# Minibinder design against ubiquitin-conjugating enzyme E2 C

Target, ubiquitin-conjugating enzyme E2 C: MASQNVDPLAQDESSKSGDEQRRVDTGRHSVTKRLQQELMTLMMGGEKGISAFPDGDNLFRWIGTIQGPVGTVYENLTYRLRLEFPSTYPYEGPQVRFETPCFHPNVDVQGNICLDILKEKWTALLDVRTVLISIQSLLAEPNVSSPLNGYAAEIWSNQELYKKVLLDKYEKYAKDVKS

Starting binder: MSFKELMKKVIKLVANNKTEEAEKLIDEDPDPITRSQAKFLLSQLEIMKDQGYDIPEIVIRILEELEKEKQ

This is the structural model for those sequences.
């Protein structure tokens, strides 16, 4: 019984040590693998009118885009969003903000979004695609009863006025970015 | 060529600023479903570039790695 060599199961010891290392790596690999799979889905067969991709080499920070829904005052407008994923994703949802200024009852001047699936209704079954589709739907159907932008909520019922205000703010931003 | 092989080529061509070559490659594929899917991918890569981003190497590598695992 050569005790130091008796680790016959621990020659598998490097494999035991490797198992613990693999478990730690598997945990981070699992979150990373999830985000990689979501990227593949979005790039290969996602929804028309939304897109998302990593910001450079940071897999935990993405750029999203949403086209305004057809038949709404947002038609033909495009919005850029920033998504930031916590290390606990998908058990905690991403932080999502508009980078393109968005005049909307449920969006504040910092681009923060009041949407239940980004907060208390987040579940691990949601994903980036569903988040972006839900925000796109929010553009079409605001919750005017608990607004982040009181003026937008106030004038929502007057769609002609709302559209004029919306386009003025959007075109000012677009002019500033296009240089 | 297979759908996966076409997609890999399109990604690499667009990453190297050869979008016209990617469009030609797509248009030459005989399967209309494959052409439609590849045009969707191309539109997504163009959105990325329109936002001021080159296609990062990590995106290319991830897409290539996930394609291998699906085979």
């Amino acid at each position: 019984m050569a005790s130091q060599n008796v680790d016959p199961l621990a020659q598998d010891e490097s494999s035991k040590s490797g198992d613990e290392q693999r478990r730690v790596d598997t945990g981070r690999h699992s979150v990373t693998k999830r985000l990689q799979q979501e990227l593949m889905t979005l790039m290969m067969g996602g929804e028309k009118g939304i897109s998302a991709f990593p910001d450079g080499d940071n897999l935990f920070r993405w750029i999203g885009t949403i086209q305004g829904p057809v038949g709404t005052v947002y038609e033909n407008l495009t919005y850029r969003l920033r998504l930031e994923f916590p290390s606990t994703y998908p058990y905690e949802g991403p932080q999502v903000r508009f980078e393109t200024p968005c005049f909307h009852p449920n969006v504040d001047v910092q681009g923060n979004i009041c949407l239940d699936i980004l907060k208390e209704k987040w579940t691990a079954l949601l994903d980036v695609r569903t988040v972006l589709i839900s925000i796109q739907s929010l553009l079409a159907e605001p919750n005017v009863s608990s607004p982040l932008n009181g003026y937008a909520a106030e004038i929502w019922s007057n769609q002609e006025l709302y559209k004029k205000v919306l386009l003025d703010k959007y075109e000012k931003y677009a002019k500033d970015v296009k240089s | 060529m297979s759908f996966k092989e076409l997609m890999k080529k399109v990604i690499k061509l667009v990453a190297n600023n050869k979008t016209e070559e990617a469009e030609k490659l797509i248009d030459e594929d005989p399967d209309p479903i494959t052409r439609s899917q590849a045009k969707f991918l191309l539109s997504q890569l163009e959105i990325m570039k329109d936002q001021g981003y080159d296609i990062p190497e990590i995106v290319i590598r991830i897409l290539e790695e996930l394609e291998k695992e699906k085979q």

All structures and changes in binding described here are computational predictions, not experimental observations.

Trial 1. Q44K, in binder helix 3, ranked better than the starting design and became the incumbent. Gln44 had rested against target Met43, whereas Lys44 hydrogen-bonded to the backbone of target Leu42 and Gly45 and lay against Ser51. Its long, amine-tipped side chain probably suited the backbone carbonyls there. Alongside it, binder Leu45 shifted from target Met43 to Phe53.

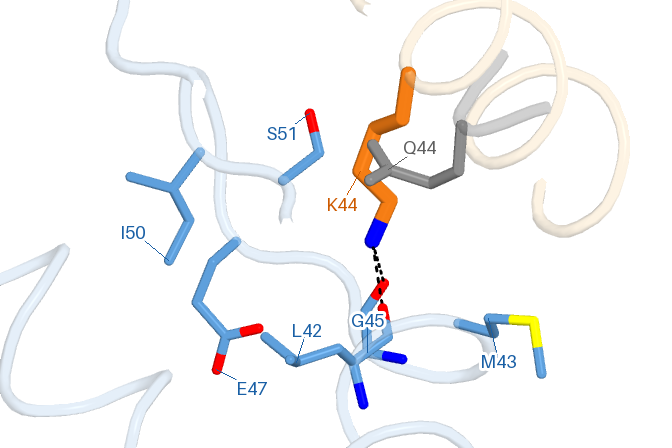
Q44K, with the old side chain in gray, the new one in orange and target residues, including Leu42, Gly45 and Ser51, in blue. Here and below, any dashes link polar atoms that lie close in one sampled model; the text counts only contacts that most of the models share.

Trial 2. L45K/L66F ranked far worse and was dropped. In the incumbent, Leu45 in helix 3 touched target Phe53, and Leu66 in helix 4 touched target Met40. The variant could not be placed reliably on the target, so its contacts offered no explanation. A charge beside the phenyl ring or extra bulk beside the methionine could have been responsible.

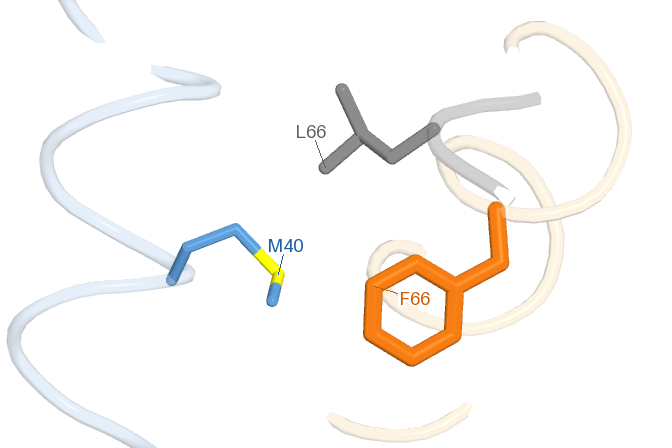
L66F beside target Met40, with the variant superimposed on the earlier design's pose.

Trial 3. F40N/M48H, both in helix 3, ranked better and gave a new incumbent. Phe40 had covered the target loop from Gly46 to Lys48, which Asn40 only grazed. His48 kept methionine's contacts with target Phe53 and Ile63 but gave up Ser51 and Thr65. Elsewhere, binder Glu69 gained a salt bridge to target Lys33, and binder Val59 reached Met43. A small polar residue may have suited the loop better than a phenyl ring, though neither change was tested alone.

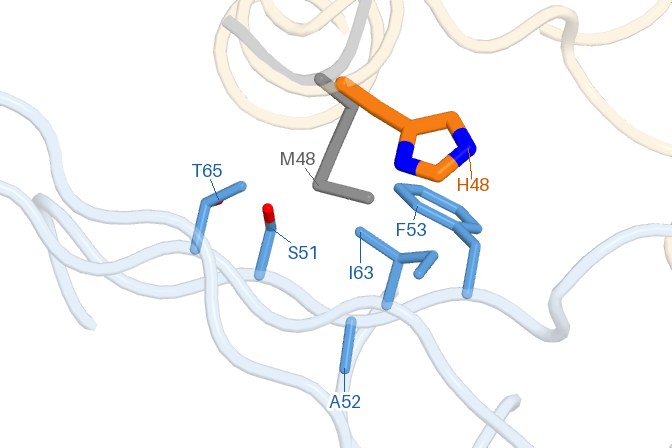
M48H among target Ser51, Phe53, Ile63 and Thr65.

Trial 4. With K44Q/L45F/E65L, the design ranked far worse, and the incumbent stayed. Gln44 still bonded to the backbone of target Leu42 but lost Gly45. Phe45 met target Phe53 as leucine had, while Leu65, in helix 4, could not make glutamate's hydrogen bond to target Gln36. Binder Met7 also lost target Met44. Given trial 1, removing the lysine probably accounted for part of the drop.

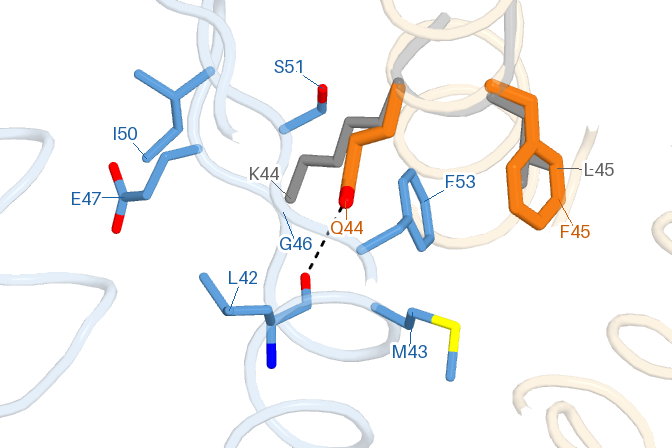
K44Q/L45F near target Leu42, Met43, Ser51 and Phe53.

Trial 5. E65D alone left the ranking about the same and was not adopted. The shorter Asp65 lost the hydrogen bond to target Gln36 and found no lasting replacement, which suggested that this bond contributed little.

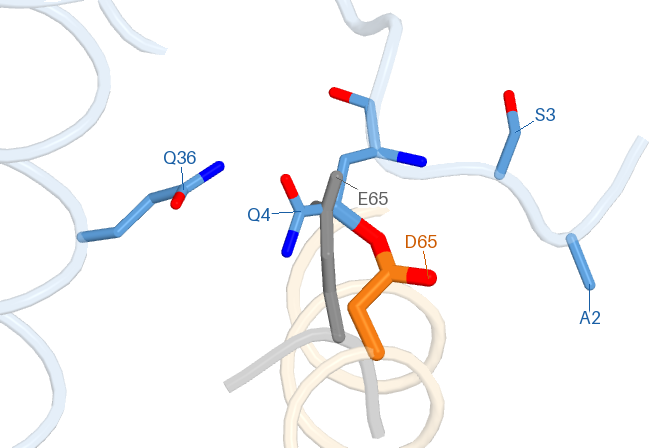
E65D with target Gln36 and the N-terminal residues Ala2, Ser3 and Gln4.

Trial 6. K44N/I47H/I62V/E65D ranked about level with the incumbent, which was retained. Asn44 hydrogen-bonded to the backbone of target Leu42, Met43 and Gly45, so it may have done much of lysine's job. Ile47 had touched target Thr65 and Gln67; His47 kept only Thr65, adding a hydrogen bond to it. Val62 reached target Met40 as well as Gln36, which Asp65 just brushed, and binder Gln51 lost its hold on target Arg80. Gains and losses may have cancelled.

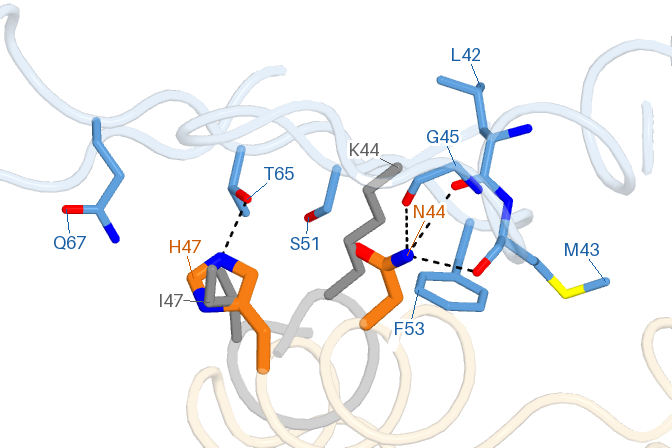
K44N/I47H with target Leu42, Met43, Gly45, Thr65 and Gln67.

Trial 7. K44D/Q51L/E65D ranked worse and was discarded. Asp44 lay against target Ser51 and Phe53 without the backbone bonds, as expected of a carboxylate that cannot donate hydrogen bonds to carbonyls. Leu51, in helix 3, still touched target Arg80 but lacked glutamine's hydrogen bond to it. Asp65 again lost target Gln36, but since that change had been neutral alone, the cost probably came from position 44, position 51 or both.

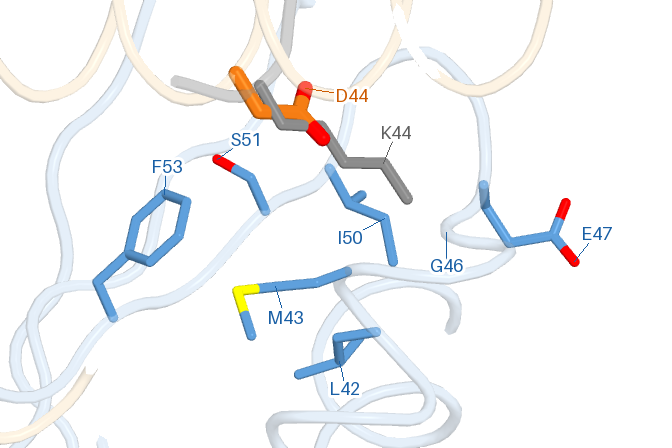
K44D near target Leu42, Ser51 and Phe53.

Trial 8. L66Q made essentially no difference to the ranking, and the incumbent stood. Gln66 leaned on target Met40 just as Leu66 had, so this helix 4 position apparently did not require a fully nonpolar side chain.

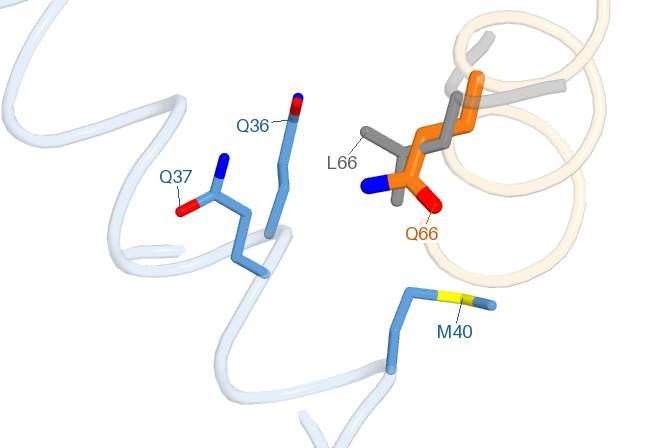
L66Q beside target Gln36, Gln37 and Met40.

Trial 9. Q37K/L63I/E65D/L66Q ranked better, and all four changes were carried forward. In helix 3, Lys37 made glancing contact with target Met44, where glutamine had had no stable partner. Binder Ile63 kept leucine's contacts with target Met40 and Met43, Gln66 stayed on Met40, and Asp65 let go of Gln36. Binder Ile62 additionally reached Met40. Because E65D and L66Q had each been neutral, the gain probably involved Q37K, L63I or the combination, perhaps through a closer fit around the methionines.

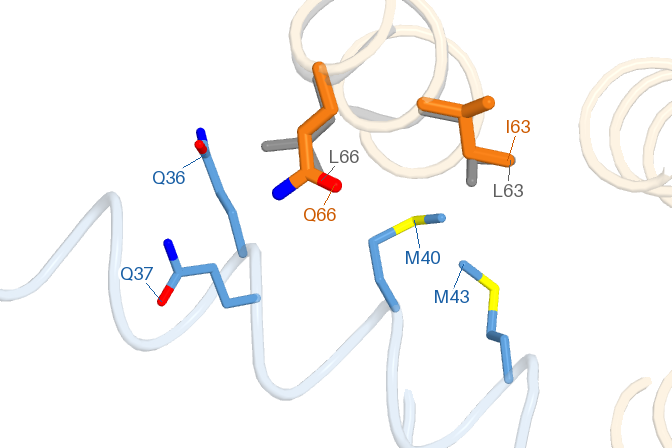
L63I/L66Q facing target Gln36, Gln37, Met40 and Met43.

Trial 10. The variant K44Q/L45Y/I58L/Q66I ranked far worse than the new incumbent and was set aside. Gln44 bonded to the backbone of target Glu47 and Ile50 instead of Leu42 and Gly45, and Tyr45 lost leucine's contact with target Phe53. In helix 4, Leu58 added target Leu59 and Ile66 added target Gln36, each keeping the earlier contacts. Those additions apparently could not offset the disruption in helix 3.

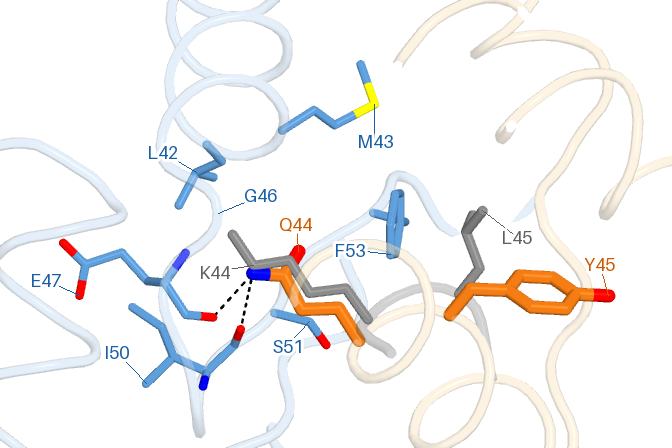
K44Q/L45Y with target Leu42, Glu47, Ile50, Ser51 and Phe53.

Trial 11. H48Y/Y53W/E69W ranked far worse, leaving the incumbent in place. Tyr48 kept histidine's contacts and added a hydrogen bond to the backbone of target Pro54. In the binder loop after helix 3, Trp53 remained against target Ile63 and Arg80 but lost tyrosine's hydrogen bond to Glu99. Trp69 lay on target Gln36, whereas Glu69 had been only lightly touching Lys33. Binder Met7, Lys44 and Pro56 also lost contacts, so the larger rings may have disturbed the overall fit.

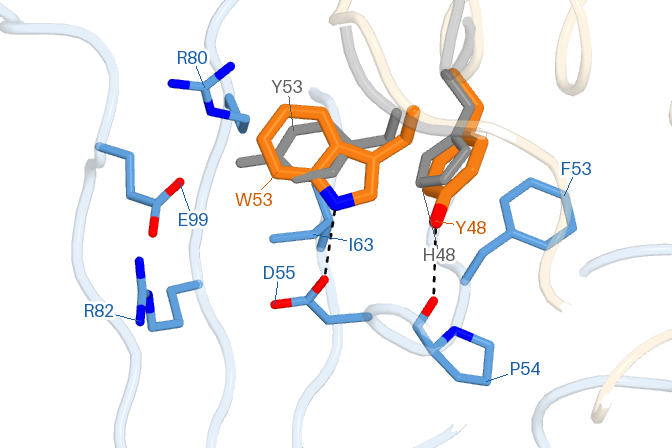
H48Y/Y53W among target Phe53, Pro54, Ile63, Arg80 and Glu99.

Trial 12. F3V/K44W produced a design that ranked far worse and was not kept. In helix 1, Val3 scarcely reached target Met44, which Phe3 had covered. Trp44 touched target Leu39, Met43 and Phe53 and hydrogen-bonded to Ser51 and the Ala52 backbone, but the bonds to Leu42 and Gly45 were gone. Binder Leu45, His48 and Gln51 all lost packing, suggesting that the bulky indole displaced its neighbours along helix 3.

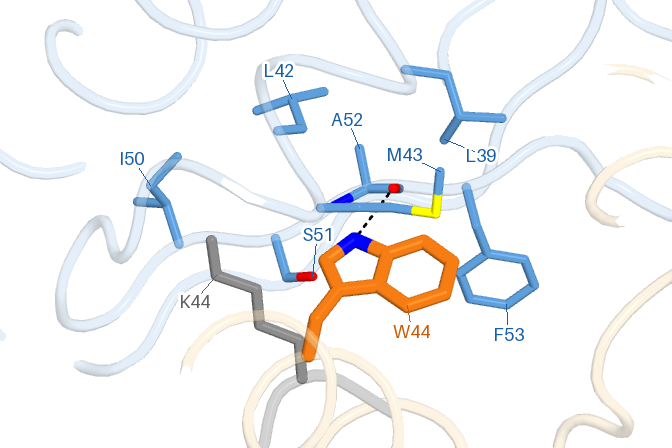
K44W among target Leu39, Met43, Ser51, Ala52 and Phe53.

Trial 13. H48F/P56K/R61H ranked far worse, and the incumbent held. Phe48 touched the same target residues as histidine, Phe53 and Ile63. In the binder loop, Lys56 kept target Gly56 but lost Pro54, and in helix 4, His61 lost arginine's salt bridge to target Asp57. Binder Ile58 also came away from Pro54. The missing charge pair and a more flexible loop were both plausible causes.

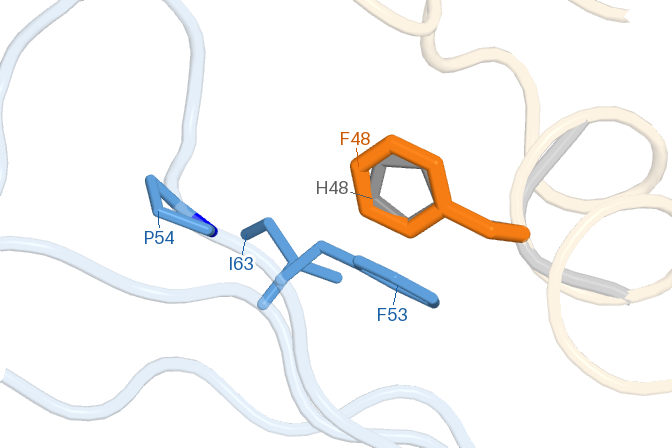
H48F beside target Phe53, Pro54 and Ile63.

Trial 14. With M7L/R61Q the design ranked worse, so neither change was retained. In helix 1, Met7 had spanned target Met43 and Met44, while Leu7 reached only Met44. Gln61 made no lasting contact in place of the salt bridge to target Asp57. Together with trial 13, this suggested that binder Arg61 was useful, although it was never changed alone.

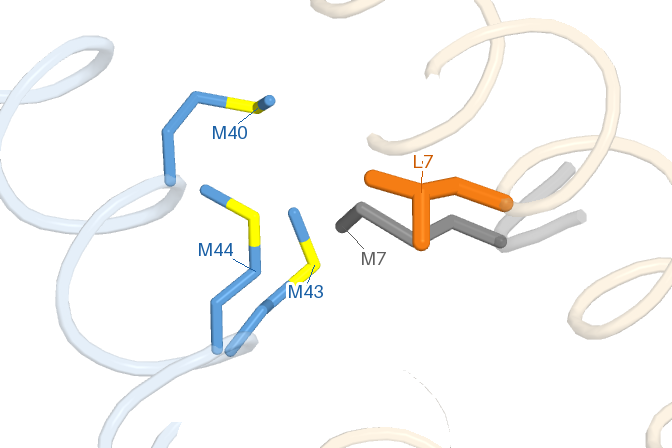
M7L facing target Met40, Met43 and Met44.

Trial 15. F3M/V59L/I62V ranked better and became the incumbent. Met3 kept phenylalanine's contact with target Met44. In helix 4, Val59 had touched only target Met43, whereas the longer leucine also reached Leu39 and Phe53. Val62 kept target Gln36 and Met40 and added Leu39. Binder Met7 gained target Met40, Lys37 settled against Met44, and Asn40 bonded to the Met44 backbone. Redistributing nonpolar bulk probably improved the fit to this hydrophobic patch, but no single change could be credited.

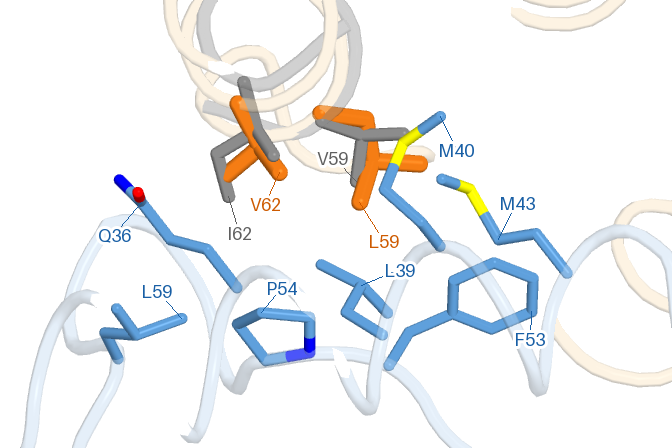
V59L/I62V with target Gln36, Leu39, Met40, Met43 and Phe53.

The design from trial 15 was the best overall and ranked far better than the start, with a confidently predicted interface. It carried F3M/Q37K/F40N/Q44K/M48H/V59L/I62V/L63I/E65D/L66Q.

Final binder: MSMKELMKKVIKLVANNKTEEAEKLIDEDPDPITRSKAKNLLSKLEIHKDQGYDIPEILIRVIEDQEKEKQ

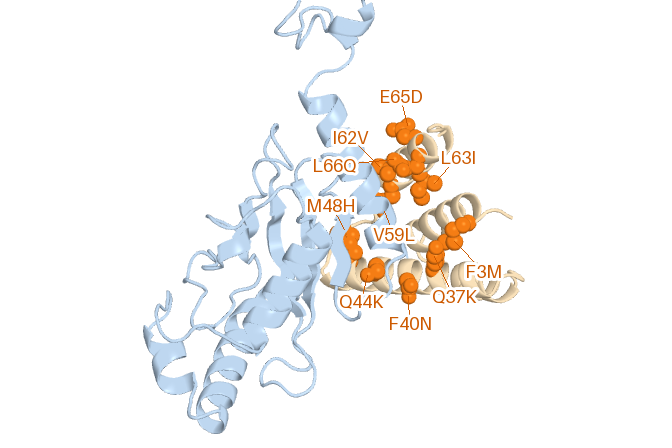
The final complex, with the target in pale blue, the binder in pale orange and side chains that differ from the start as orange spheres.

The predictions favor a binder that covers target Leu39, Met40, Met43, Met44 and Phe53 with moderately sized nonpolar side chains: here Met3, Met7, Leu41, Leu45, Leu59, Val62 and Ile63. At binder position 44, they favor a hydrogen-bond donor that reaches the backbone of target Gly45. Lysine there was the only improvement isolated as a single change; asparagine was tolerated in combination, while designs with glutamine, aspartate or tryptophan lacked that bond and ranked worse.

Around this core, the favored design pairs binder Asn40 with the target backbone at Met44 and Gly45, His48 with target Phe53 and Ile63, Gln51 with target Arg80, Tyr53 with target Glu99, and Arg61 with target Asp57. Binder positions 65 and 66 appear more permissive, accepting aspartate and glutamine respectively. The predictions argue against lysine or aromatic residues at binder position 45, larger rings at 48 and 53, and the loss of Pro56 or Arg61, though each of these cautions rests on trials with several changes.